# Shaping an antibody Fv against MqsR

The target is MqsR from Burkholderiaceae, an mRNA interferase, or toxin that cleaves messenger RNA. The site in question spans a helical surface and neighbouring loops, where exposed hydrophobic side chains lie among charged ones.

Target sequence: MEKRTPHCKLLRIKALIETGKVRLTTSAVVGARQLGFTEREALDVVMSLTDLDFHKSMTTYADHTIWQDVYRPFTVHGDVYLKLTVIDGVLIVSFKER

Starting Fv: VH: QVQLQESGPGLVKPSETLSLTCTVSGGSILRPSSLWGWIRQPPGKGLEWIGSIYFSGSTYYNPSLKSRVTISVDTSKNQFSLKMNSMTAADTAVYYCARLAKFAQNFLTGLISLVFVYWGQGTLVTVSS VL: QSALTQPPSVSGAPGQRVAISCTGSSANIGAGVGVHWYQQLPRTAPKLLIYGNSKRLSGVPDRFSGSQSGTSASLVITGLQPEDEADYFCQSSDVSLNAVVFGTGTKVTVL

Predicted complex (target, then binder):
Amino acid sequence: MEKRTPHCKLLRIKALIETGKVRLTTSAVVGARQLGFTEREALDVVMSLTDLDFHKSMTTYADHTIWQDVYRPFTVHGDVYLKLTVIDGVLIVSFKER
Amino acid sequence: QVQLQESGPGLVKPSETLSLTCTVSGGSILRPSSLWGWIRQPPGKGLEWIGSIYFSGSTYYNPSLKSRVTISVDTSKNQFSLKMNSMTAADTAVYYCARLAKFAQNFLTGLISLVFVYWGQGTLVTVSS
Amino acid sequence: QSALTQPPSVSGAPGQRVAISCTGSSANIGAGVGVHWYQQLPRTAPKLLIYGNSKRLSGVPDRFSGSQSGTSASLVITGLQPEDEADYFCQSSDVSLNAVVFGTGTKVTVL
């Protein structure tokens, strides 16, 4: 399922990062490294997001009750594709080059 | 690859209006995250930011130029434009268009700076009688 | 208008070290917004070299390094090469003016 509005507000996403309630997937760590980002810099990209960067929200294939917000910001390393999921008050970040 | 190309007259008379266009290829100006800018460089001198525009039409101008500058977007032609009124000899420069990225040095401060990632080749504008 | 101050020129022999200073104020470099550096080869557009004080873009040789302290920043080129002969510009943002500010530019000459 897809929708054109964010499932989670950016204010909440940024607050979860500021309080350390965030995890990067293994693929996010590898993908960020390949683009030239450290893990810290990947989180800084998320902290810099605005609503203009939002692309879509979609459910996971495995569980249609879990929504993922997709953002496509332009960075110094080019365009990136972010999937942001909040599960049990923890932000899960997936990060790759588009 | 995204490419930018400036076009417009190379010669402008004093007091007249400069009109330049930047054509974007290899990518769409319509992307909501698009941030575009104009910069100039007098011959043999430094760079000066003129202004920036979001896809949404929101504009930001150099305070020293704001009274005579307008930046706009033409989405149907994948272009954005610069108009600068009341040109003088001091406005003689190479004019560049660019694609900008937002950057946060320290996200805890919330401060954002702009980085000029892709540049056009530049076009010389001479202001002369 | 506000500009960041750079020396007009610096020079060095191949293999030597050159440093380019970039001096601003508490409203720009001193605010910690980050300093970015551009290389401009003759009759070409500037090209982003370093962003966020010290971060090199992919493909930029590690002989280029940047730093920031207080209201100033520095670009250092070690092991100077003939192809490094260019103009170099620093750039930041000024939070008091809500504006982008560029440095005055430095010509690097390889002897």
């Amino acid at each position: 399922m897809e929708k054109r509005t964010p499932h989670c507000k950016l204010l909440r996403i940024k607050a979860l990062i500021e309080t350390g309630k965030v995890r990067l997937t293994t693929s996010a760590v590898v993908g960020a490294r390949q683009l030239g980002f450290t893990e810290r810099e990947a989180l800084d990209v998320v902290m810099s997001l605005t609503d203009l960067d939002f692309h879509k929200s979609m459910t996971t294939y495995a569980d249609h009750t879990i929504w993922q917000d997709v953002y496509r910001p332009f960075t110094v390393h080019g365009d990136v594709y972010l999937k942001l999921t909040v599960i049990d008050g923890v932000l899960i970040v997936s990060f790759k080059e588009r | 690859q995204v490419q930018l190309q400036e076009s417009g007259p190379g010669l402008v008379k004093p007091s007249e209006t400069l009109s330049l266009t930047c054509t974007v290829s290899g990518g769409s100006i319509l992307r909501p995250s698009s941030l575009w800018g104009w910069i100039r460089q007098p011959p043999g001198k430094g760079l000066e930011w003129i202004g920036s525009i979001y896809f949404s039409g929101s504009t930001y101008y150099n305070p020293s130029l704001k009274s005579r500058v307008t930046i706009s977007v033409d989405t149907s032609k994948n272009q954005f434009s610069l108009k600068m009124n009341s040109m003088t000899a001091a406005d003689t420069a190479v004019y560049y268009c660019a694609r900008l990225a937002k950057f946060a040095q320290n996200f805890l401060t919330g401060l954002i700076s702009l980085v000029f990632v892709y540049w056009g080749q530049g076009t010389l504008v001479t202001v002369s009688s | 208008q506000s500009a960041l101050t750079q020396p007009p020129s610096v020079s060095g022999a191949p293999g030597q070290r050159v440093a380019i200073s970039c001096t601003g104020s508490s409203a720009n470099i001193g605010a910690g917004v980050g300093v970015h550096w551009y290389q401009q080869l003759p009759r070409t557009a500037p090209k982003l070299l370093i962003y966020g004080n010290s971060k090199r873009l992919s493909g930029v040789p590690d002989r280029f390094s940047g730093s920031q302290s207080g209201t100033s920043a520095s670009l250092v080129i070690t092991g100077l090469q003939p192809e490094d002969e260019a103009d170099y510009f620093c750039q930041s943002s000024d939070v008091s003016l809500n504006a982008v500010v560029f440095g005055t530019g430095t010509k690097v000459t390889v002897l």

Every structure and outcome here is computed, with each verdict resting on a structure prediction model's score for the interface and none on an experiment. Numbering runs sequentially along each chain. Binder residues are marked VH or VL, and unmarked residues belong to the target.

At the start, CDR-H3 and the light chain meet the target loop carrying Phe74 and Val76. VH Lys102 pairs with Asp53, VH Phe107 lies against the helices, and CDR-H1 reaches Leu52, Arg72 and Asp79. Each round mutates the best design so far and is judged against it.

## CDR-H1 and CDR-H3

What does VH W36F do at the end of CDR-H1?

It makes the design far superior by the score and is carried forward. Neither the tryptophan nor the phenylalanine keeps a steady contact with the target, so the effect is probably indirect, with the smaller ring letting nearby loops settle differently. VH Ser28 gains a hydrogen bond to Asp79, and VH Ser33 replaces VH Pro32 against Leu52. VH Lys102 gives up its hydrogen bond to Thr50 and comes to rest on Ser48.

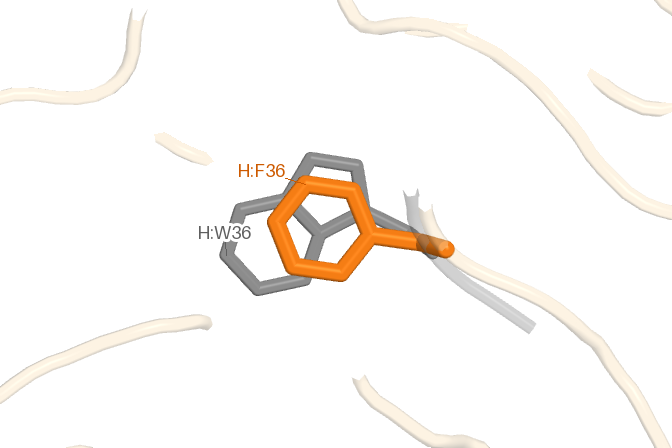
VH W36F has no target residue near enough to draw; close-ups show the old side chain in gray, the new one in orange and target residues in blue. Each close-up shows one of several predicted models, with close polar atoms joined by dashes; a bond that most other predictions lack is treated as absent in the text.

How does VH R31S/A104L fare, with a mutation in each loop?

By the score it is far inferior, and both mutations are dropped. VH Arg31 forms a salt bridge with Asp79 and a hydrogen bond to the Arg72 backbone, whereas serine only grazes Leu52 and Arg72. VH Ala104 fits against Met47 and Ser48, but leucine lies on Asp44 and Met47, and VH Phe107 loses Leu43 and Asp44. The larger side chain may displace CDR-H3, although this round cannot separate the two mutations.

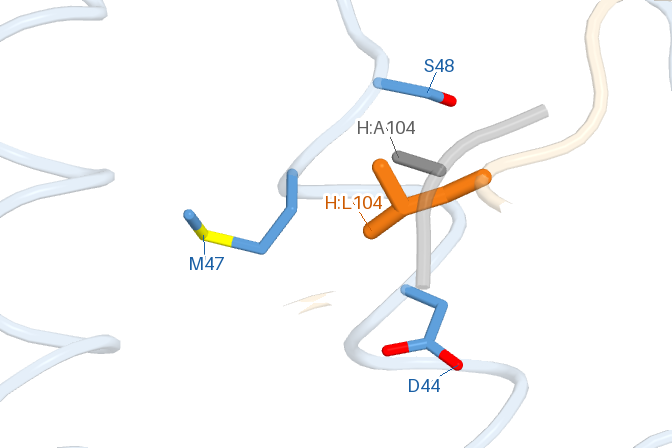
VH A104L is shown with target Asp44, Met47 and Ser48.

What comes of VH S28T/A101S?

The pair is inferior by the score and is not kept. Threonine loses the hydrogen bond from VH Ser28 to Asp79. Serine at VH 101 preserves alanine's packing against Phe74 and Thr75 and adds a hydrogen bond to the Phe74 backbone. A new hydrogen bond need not be a net gain, since a hydroxyl must shed water to make it, but either mutation could be responsible here.

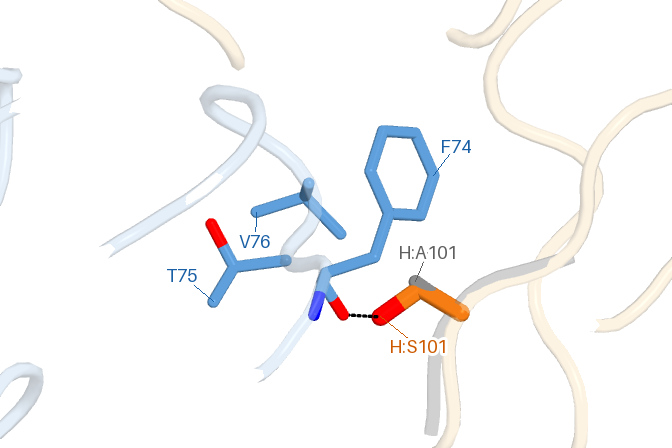
VH A101S appears beside target Phe74, Thr75 and Val76.

And if each loop receives a tryptophan, in VH S28W/I112W?

The result is far inferior by the score, so the best design so far stands. VH Trp28 only brushes Asp79, where serine makes a hydrogen bond. VH Ile112 rests on Ser48, while its replacement finds no lasting contact. VH Lys102 and VH Ala104 also leave Ser48, and the salt bridge to Asp53 disappears, which suggests that the added bulk unsettles this side of CDR-H3.

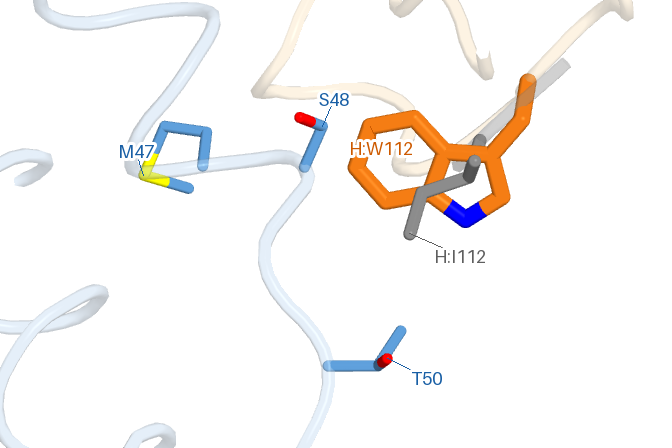
VH I112W is drawn with target Met47, Ser48 and Thr50.

## The Val76 loop and the helical surface

What happens with VH A101V/VL Y51V, at positions facing the same target loop?

This design is far inferior by the score and is set aside. Beforehand, VH Ala101 sits against Phe74 and Thr75, while the framework residue VL Tyr51 covers Val76 and hydrogen-bonds to His77. The model cannot place the mutant on the target with confidence, so there are no new contacts to read. Valine may be too bulky for the first position, too short for the second, or both.

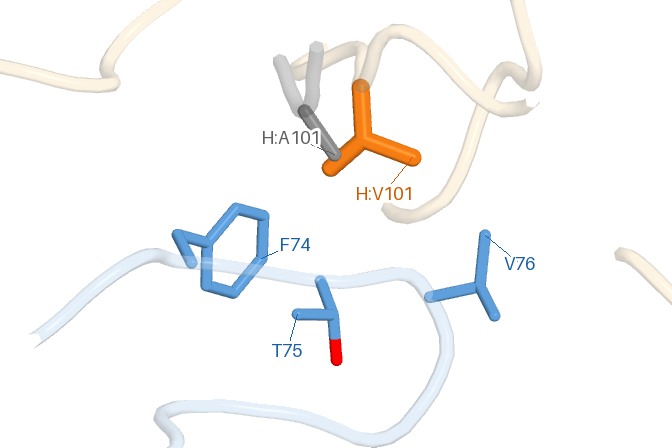
VH A101V is shown with target Phe74, Thr75 and Val76.

How does the middle of CDR-H3 respond to VH Q105H/F107K?

The score is about level, and the pair is not adopted. Glutamine and histidine at VH 105 both merely skim the target. VH Phe107 lies across Ile17, Arg40, Leu43, Asp44 and Met47, whereas lysine just reaches Glu18. A new hydrogen bond from the VH Asn106 backbone to Asp44 may compensate in part, but the contacts do not really explain why so much packing can go at so little cost.

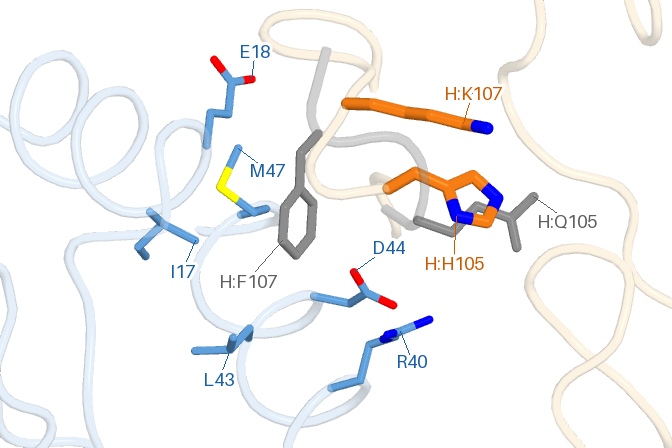
VH Q105H/F107K is drawn with target Ile17, Glu18, Arg40, Leu43, Asp44 and Met47.

Where does VH V115I/VL K55S leave the design?

It is superior by the score and becomes the best design so far. In CDR-H3, isoleucine keeps valine's contact with Val76 and offers a little more hydrophobic surface. In CDR-L2, VL Lys55 by now touches Glu41 without its original salt bridge, and serine keeps that contact while adding a hydrogen bond. VL Leu48 joins the packing around Val76 and the VH Ala104 backbone bonds to Ser48, although VH Arg31 loses its salt bridge to Asp79. A closer fit is a plausible reason, with the credit belonging to the pair.

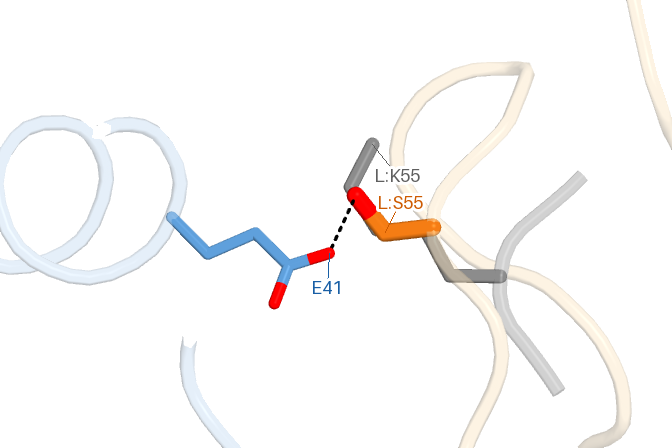
VL K55S appears next to target Glu41.

## Around Leu52 and Ser48

What is the effect of VH S33A in CDR-H1?

The score hardly moves, and serine stays. Both side chains lie against Leu52, so the hydroxyl appears dispensable, as might be expected opposite a hydrocarbon side chain. Elsewhere, VH Arg31 regains its salt bridge to Asp79 while VH Ala104 loses its backbone bond to Ser48.

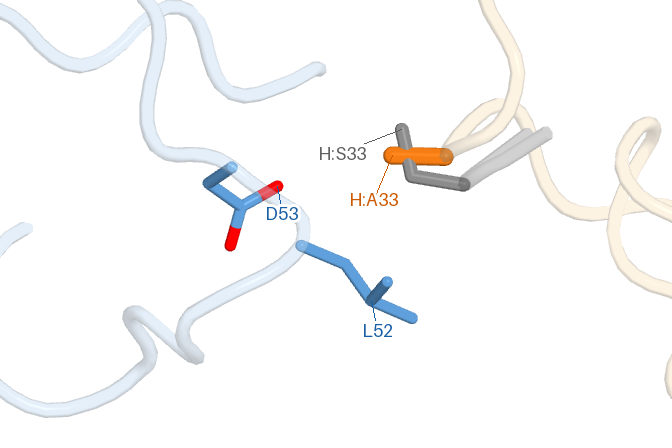
VH S33A is shown with target Leu52 and Asp53.

What follows from VH F55Y/A104F?

The score ranks it far inferior, and neither mutation is retained. VH 55, in CDR-H2, has no steady target contact with either ring. Phenylalanine at VH 104 lies on Asp44 and Met47, giving up alanine's packing and backbone hydrogen bond at Ser48. Leucine makes the same shift in the earlier round, so this position probably needs a small residue, though neither larger one is tested alone.

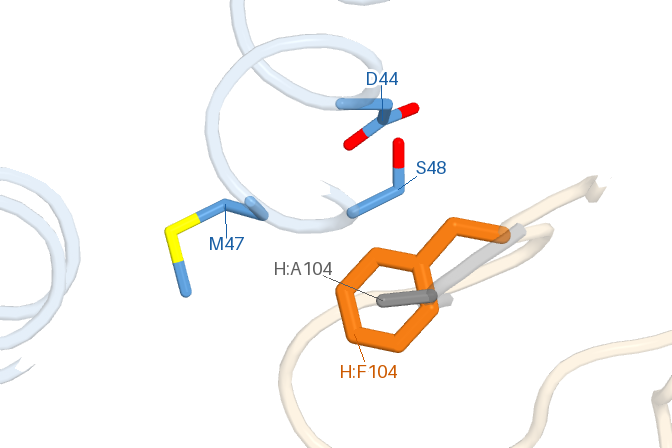
VH A104F is drawn beside target Asp44, Met47 and Ser48.

## The light chain and the edges of the site

How does VL Y51G/L57W, which moves aromatic bulk from the framework into CDR-L2, compare?

It proves far inferior by the score and is discarded. Tryptophan keeps leucine's contact with Val76 and extends to His77, but glycine scarcely reaches Val76, which the tyrosine covers. VH Val117 and VL Leu48 lose Val76 as well. The likely cost is a loosened hydrophobic cluster around that valine, which the new ring does not make up for.

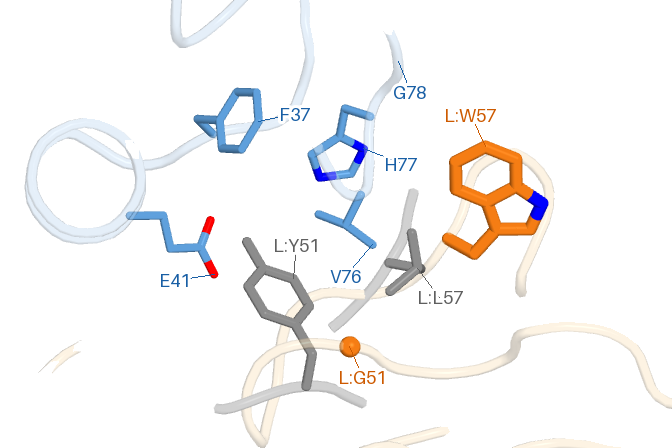
VL Y51G/L57W appears with target Phe37, Glu41, Val76, His77 and Gly78.

What does VH S28R/F103Y bring?

The design is about equal by the score, so it is not taken forward. VH Ser28 hydrogen-bonds to Asp79 and Arg98. Arginine instead lies against Arg98 and bonds to its backbone, at the price of bringing like charges together. In CDR-H3, tyrosine makes only glancing contact where VH Phe103 rests on Asp44. Gains and losses may cancel, and a long side chain at VH 28 can evidently be tolerated.

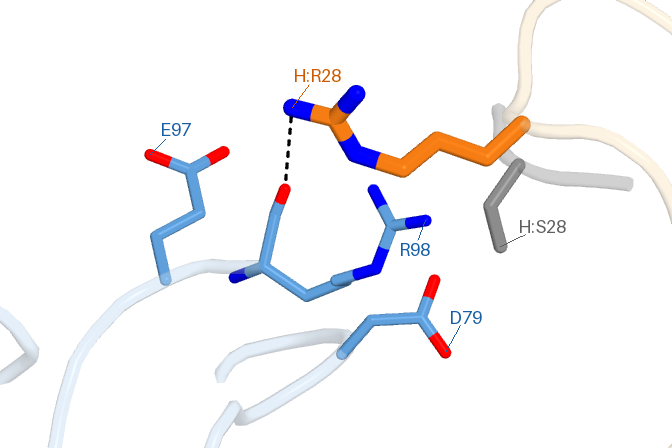
VH S28R is shown with target Asp79, Glu97 and Arg98.

What about VH L108F in CDR-H3?

It leaves the score essentially unchanged, and leucine remains. Leucine only grazes Glu18, while phenylalanine settles against it. An aromatic ring offers a carboxylate neither an opposite charge nor a conventional hydrogen bond, which may be why the extra contact counts for little.

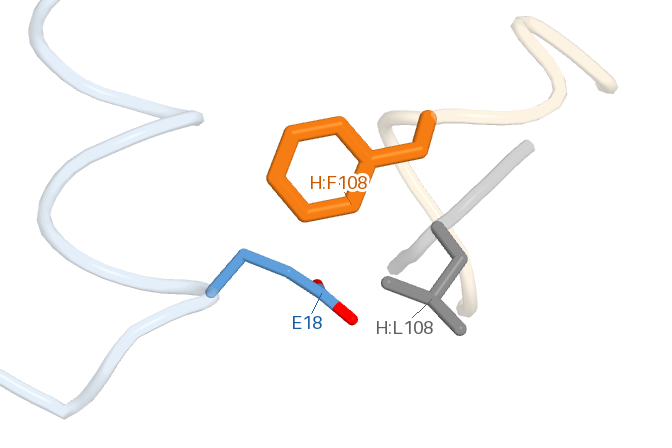
VH L108F is drawn next to target Glu18.

How does VH R99I/VL S58T turn out?

It roughly ties with the best design so far, which stays in place. VH Arg99, at the base of CDR-H3, now contacts Phe74 without its initial salt bridge to Asp79, and isoleucine contacts Phe74 too. That suggests the position contributes nonpolar surface more than charge. In CDR-L2, serine and threonine at VL 58 both remain at the fringe, near His77.

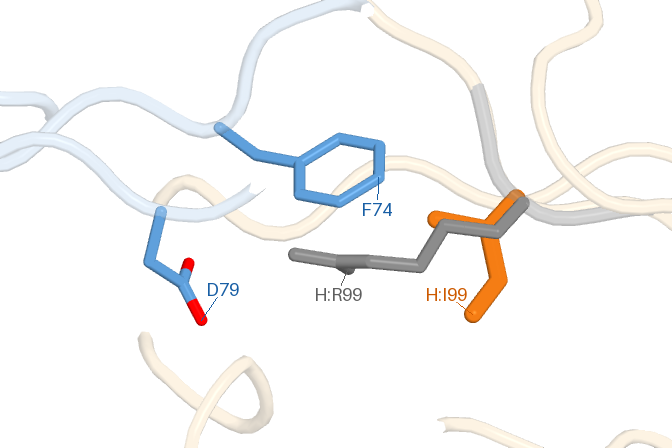
VH R99I appears with target Phe74 and Asp79.

What does VL Y51T do on its own?

It is inferior by the score, so tyrosine is kept. Threonine barely reaches Val76, VL Ser55 no longer packs against Glu41, and the VH Ala104 backbone bond to Ser48 is lost. This round isolates the position, and it agrees with the paired rounds that put valine or glycine there. Tyrosine's long, flat side chain seems to cover Val76 in a way that shorter ones cannot.

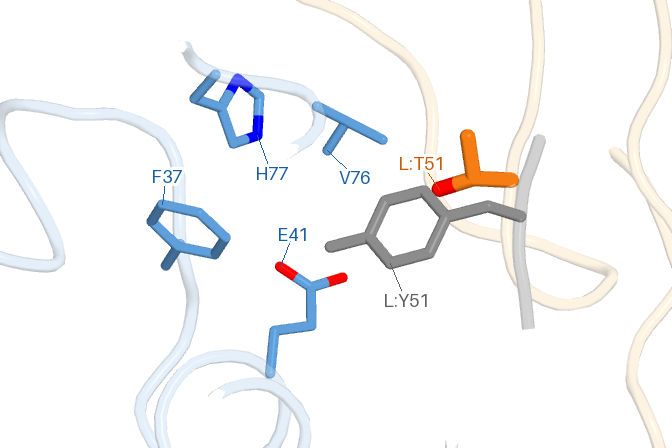
VL Y51T is shown among target Phe37, Glu41, Val76 and His77.

## The heavy chain near Arg72 and Phe74

What results from VH R31E/S56G?

By the score this pair is superior, and both mutations are carried forward. VH Arg31 hydrogen-bonds to the Arg72 backbone but holds its positive charge close to Arg72 and Arg98. Glutamate forms salt bridges with both. VH Ile29 also comes against Arg98, and VH Lys102 recovers its hydrogen bond to Thr50. Turning repulsion into attraction is the likeliest explanation, and the serine tried earlier offers no such attraction. VH 56, in CDR-H2, has no steady contact before or after, but an indirect contribution from glycine cannot be excluded.

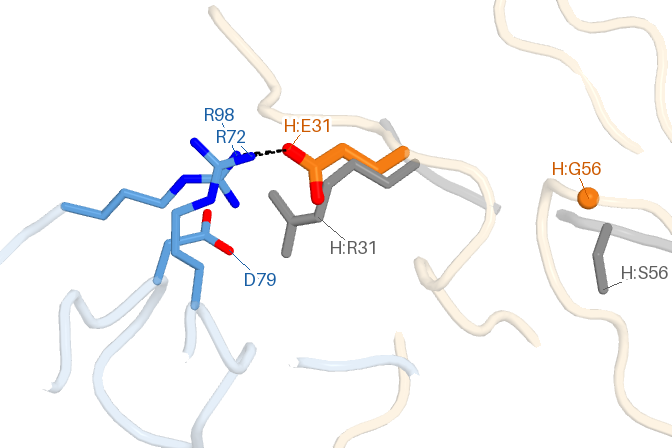
VH R31E/S56G is drawn with target Arg72, Asp79 and Arg98.

How does VH L100Q fare at the base of CDR-H3?

The score is much the same, and the mutation is not kept. Leucine and glutamine each only brush Phe74, so the change in polarity probably has little bearing on the interface.

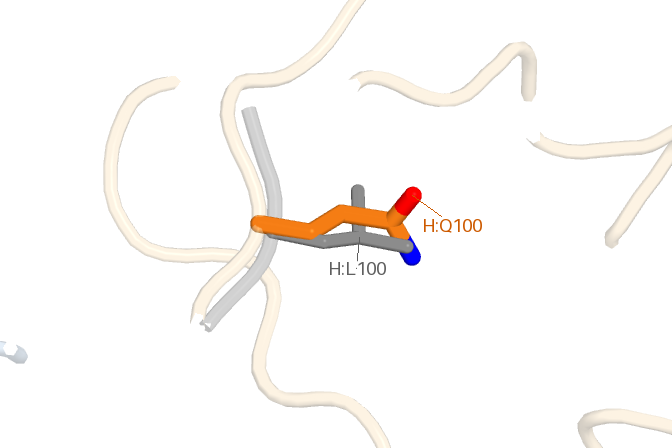
VH L100Q is shown with no target residue close enough to be drawn.

## The whole interface

The best design overall carries VH R31E/W36F/S56G/V115I and VL K55S. It is far superior to the start by the score, and its interface is predicted with confidence, though whether it really binds is unknown.

Final Fv: VH: QVQLQESGPGLVKPSETLSLTCTVSGGSILEPSSLFGWIRQPPGKGLEWIGSIYFGGSTYYNPSLKSRVTISVDTSKNQFSLKMNSMTAADTAVYYCARLAKFAQNFLTGLISLIFVYWGQGTLVTVSS VL: QSALTQPPSVSGAPGQRVAISCTGSSANIGAGVGVHWYQQLPRTAPKLLIYGNSSRLSGVPDRFSGSQSGTSASLVITGLQPEDEADYFCQSSDVSLNAVVFGTGTKVTVL

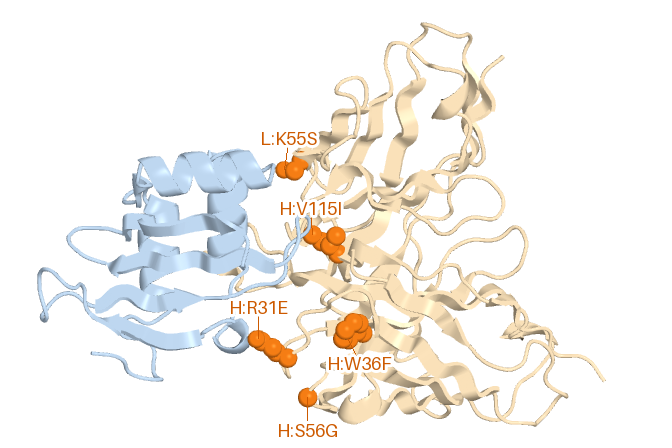
The final complex has the target in pale blue, the binder in pale orange and the side chains that differ from the start as orange spheres.

So what does MqsR want from a binder?

The predictions favor a hydrophobic cradle for Phe74 and Val76. VH Ala101, VH Val117, VH Tyr118 and the side chain at VH 99 meet Phe74, while VH Ile115, VH Val117, VL Leu48, VL Tyr51 and VL Leu57 surround Val76. Around this core they favor matched polar partners: glutamate at VH 31 for Arg72 and Arg98, serine at VL 55 for Glu41, and the unvaried VH Lys102 for Asp53 and Thr50. Behind the interface, they prefer phenylalanine to tryptophan at VH 36.

The same predictions argue against shortening VL Tyr51 and, on the evidence of paired mutations only, against enlarging VH Ala101, VH Ala104 or VH Ile112. The helical contacts of VH 107 and VH 108 look more forgiving, and extra aromatic bulk at VH 108 brings no predicted gain in binding.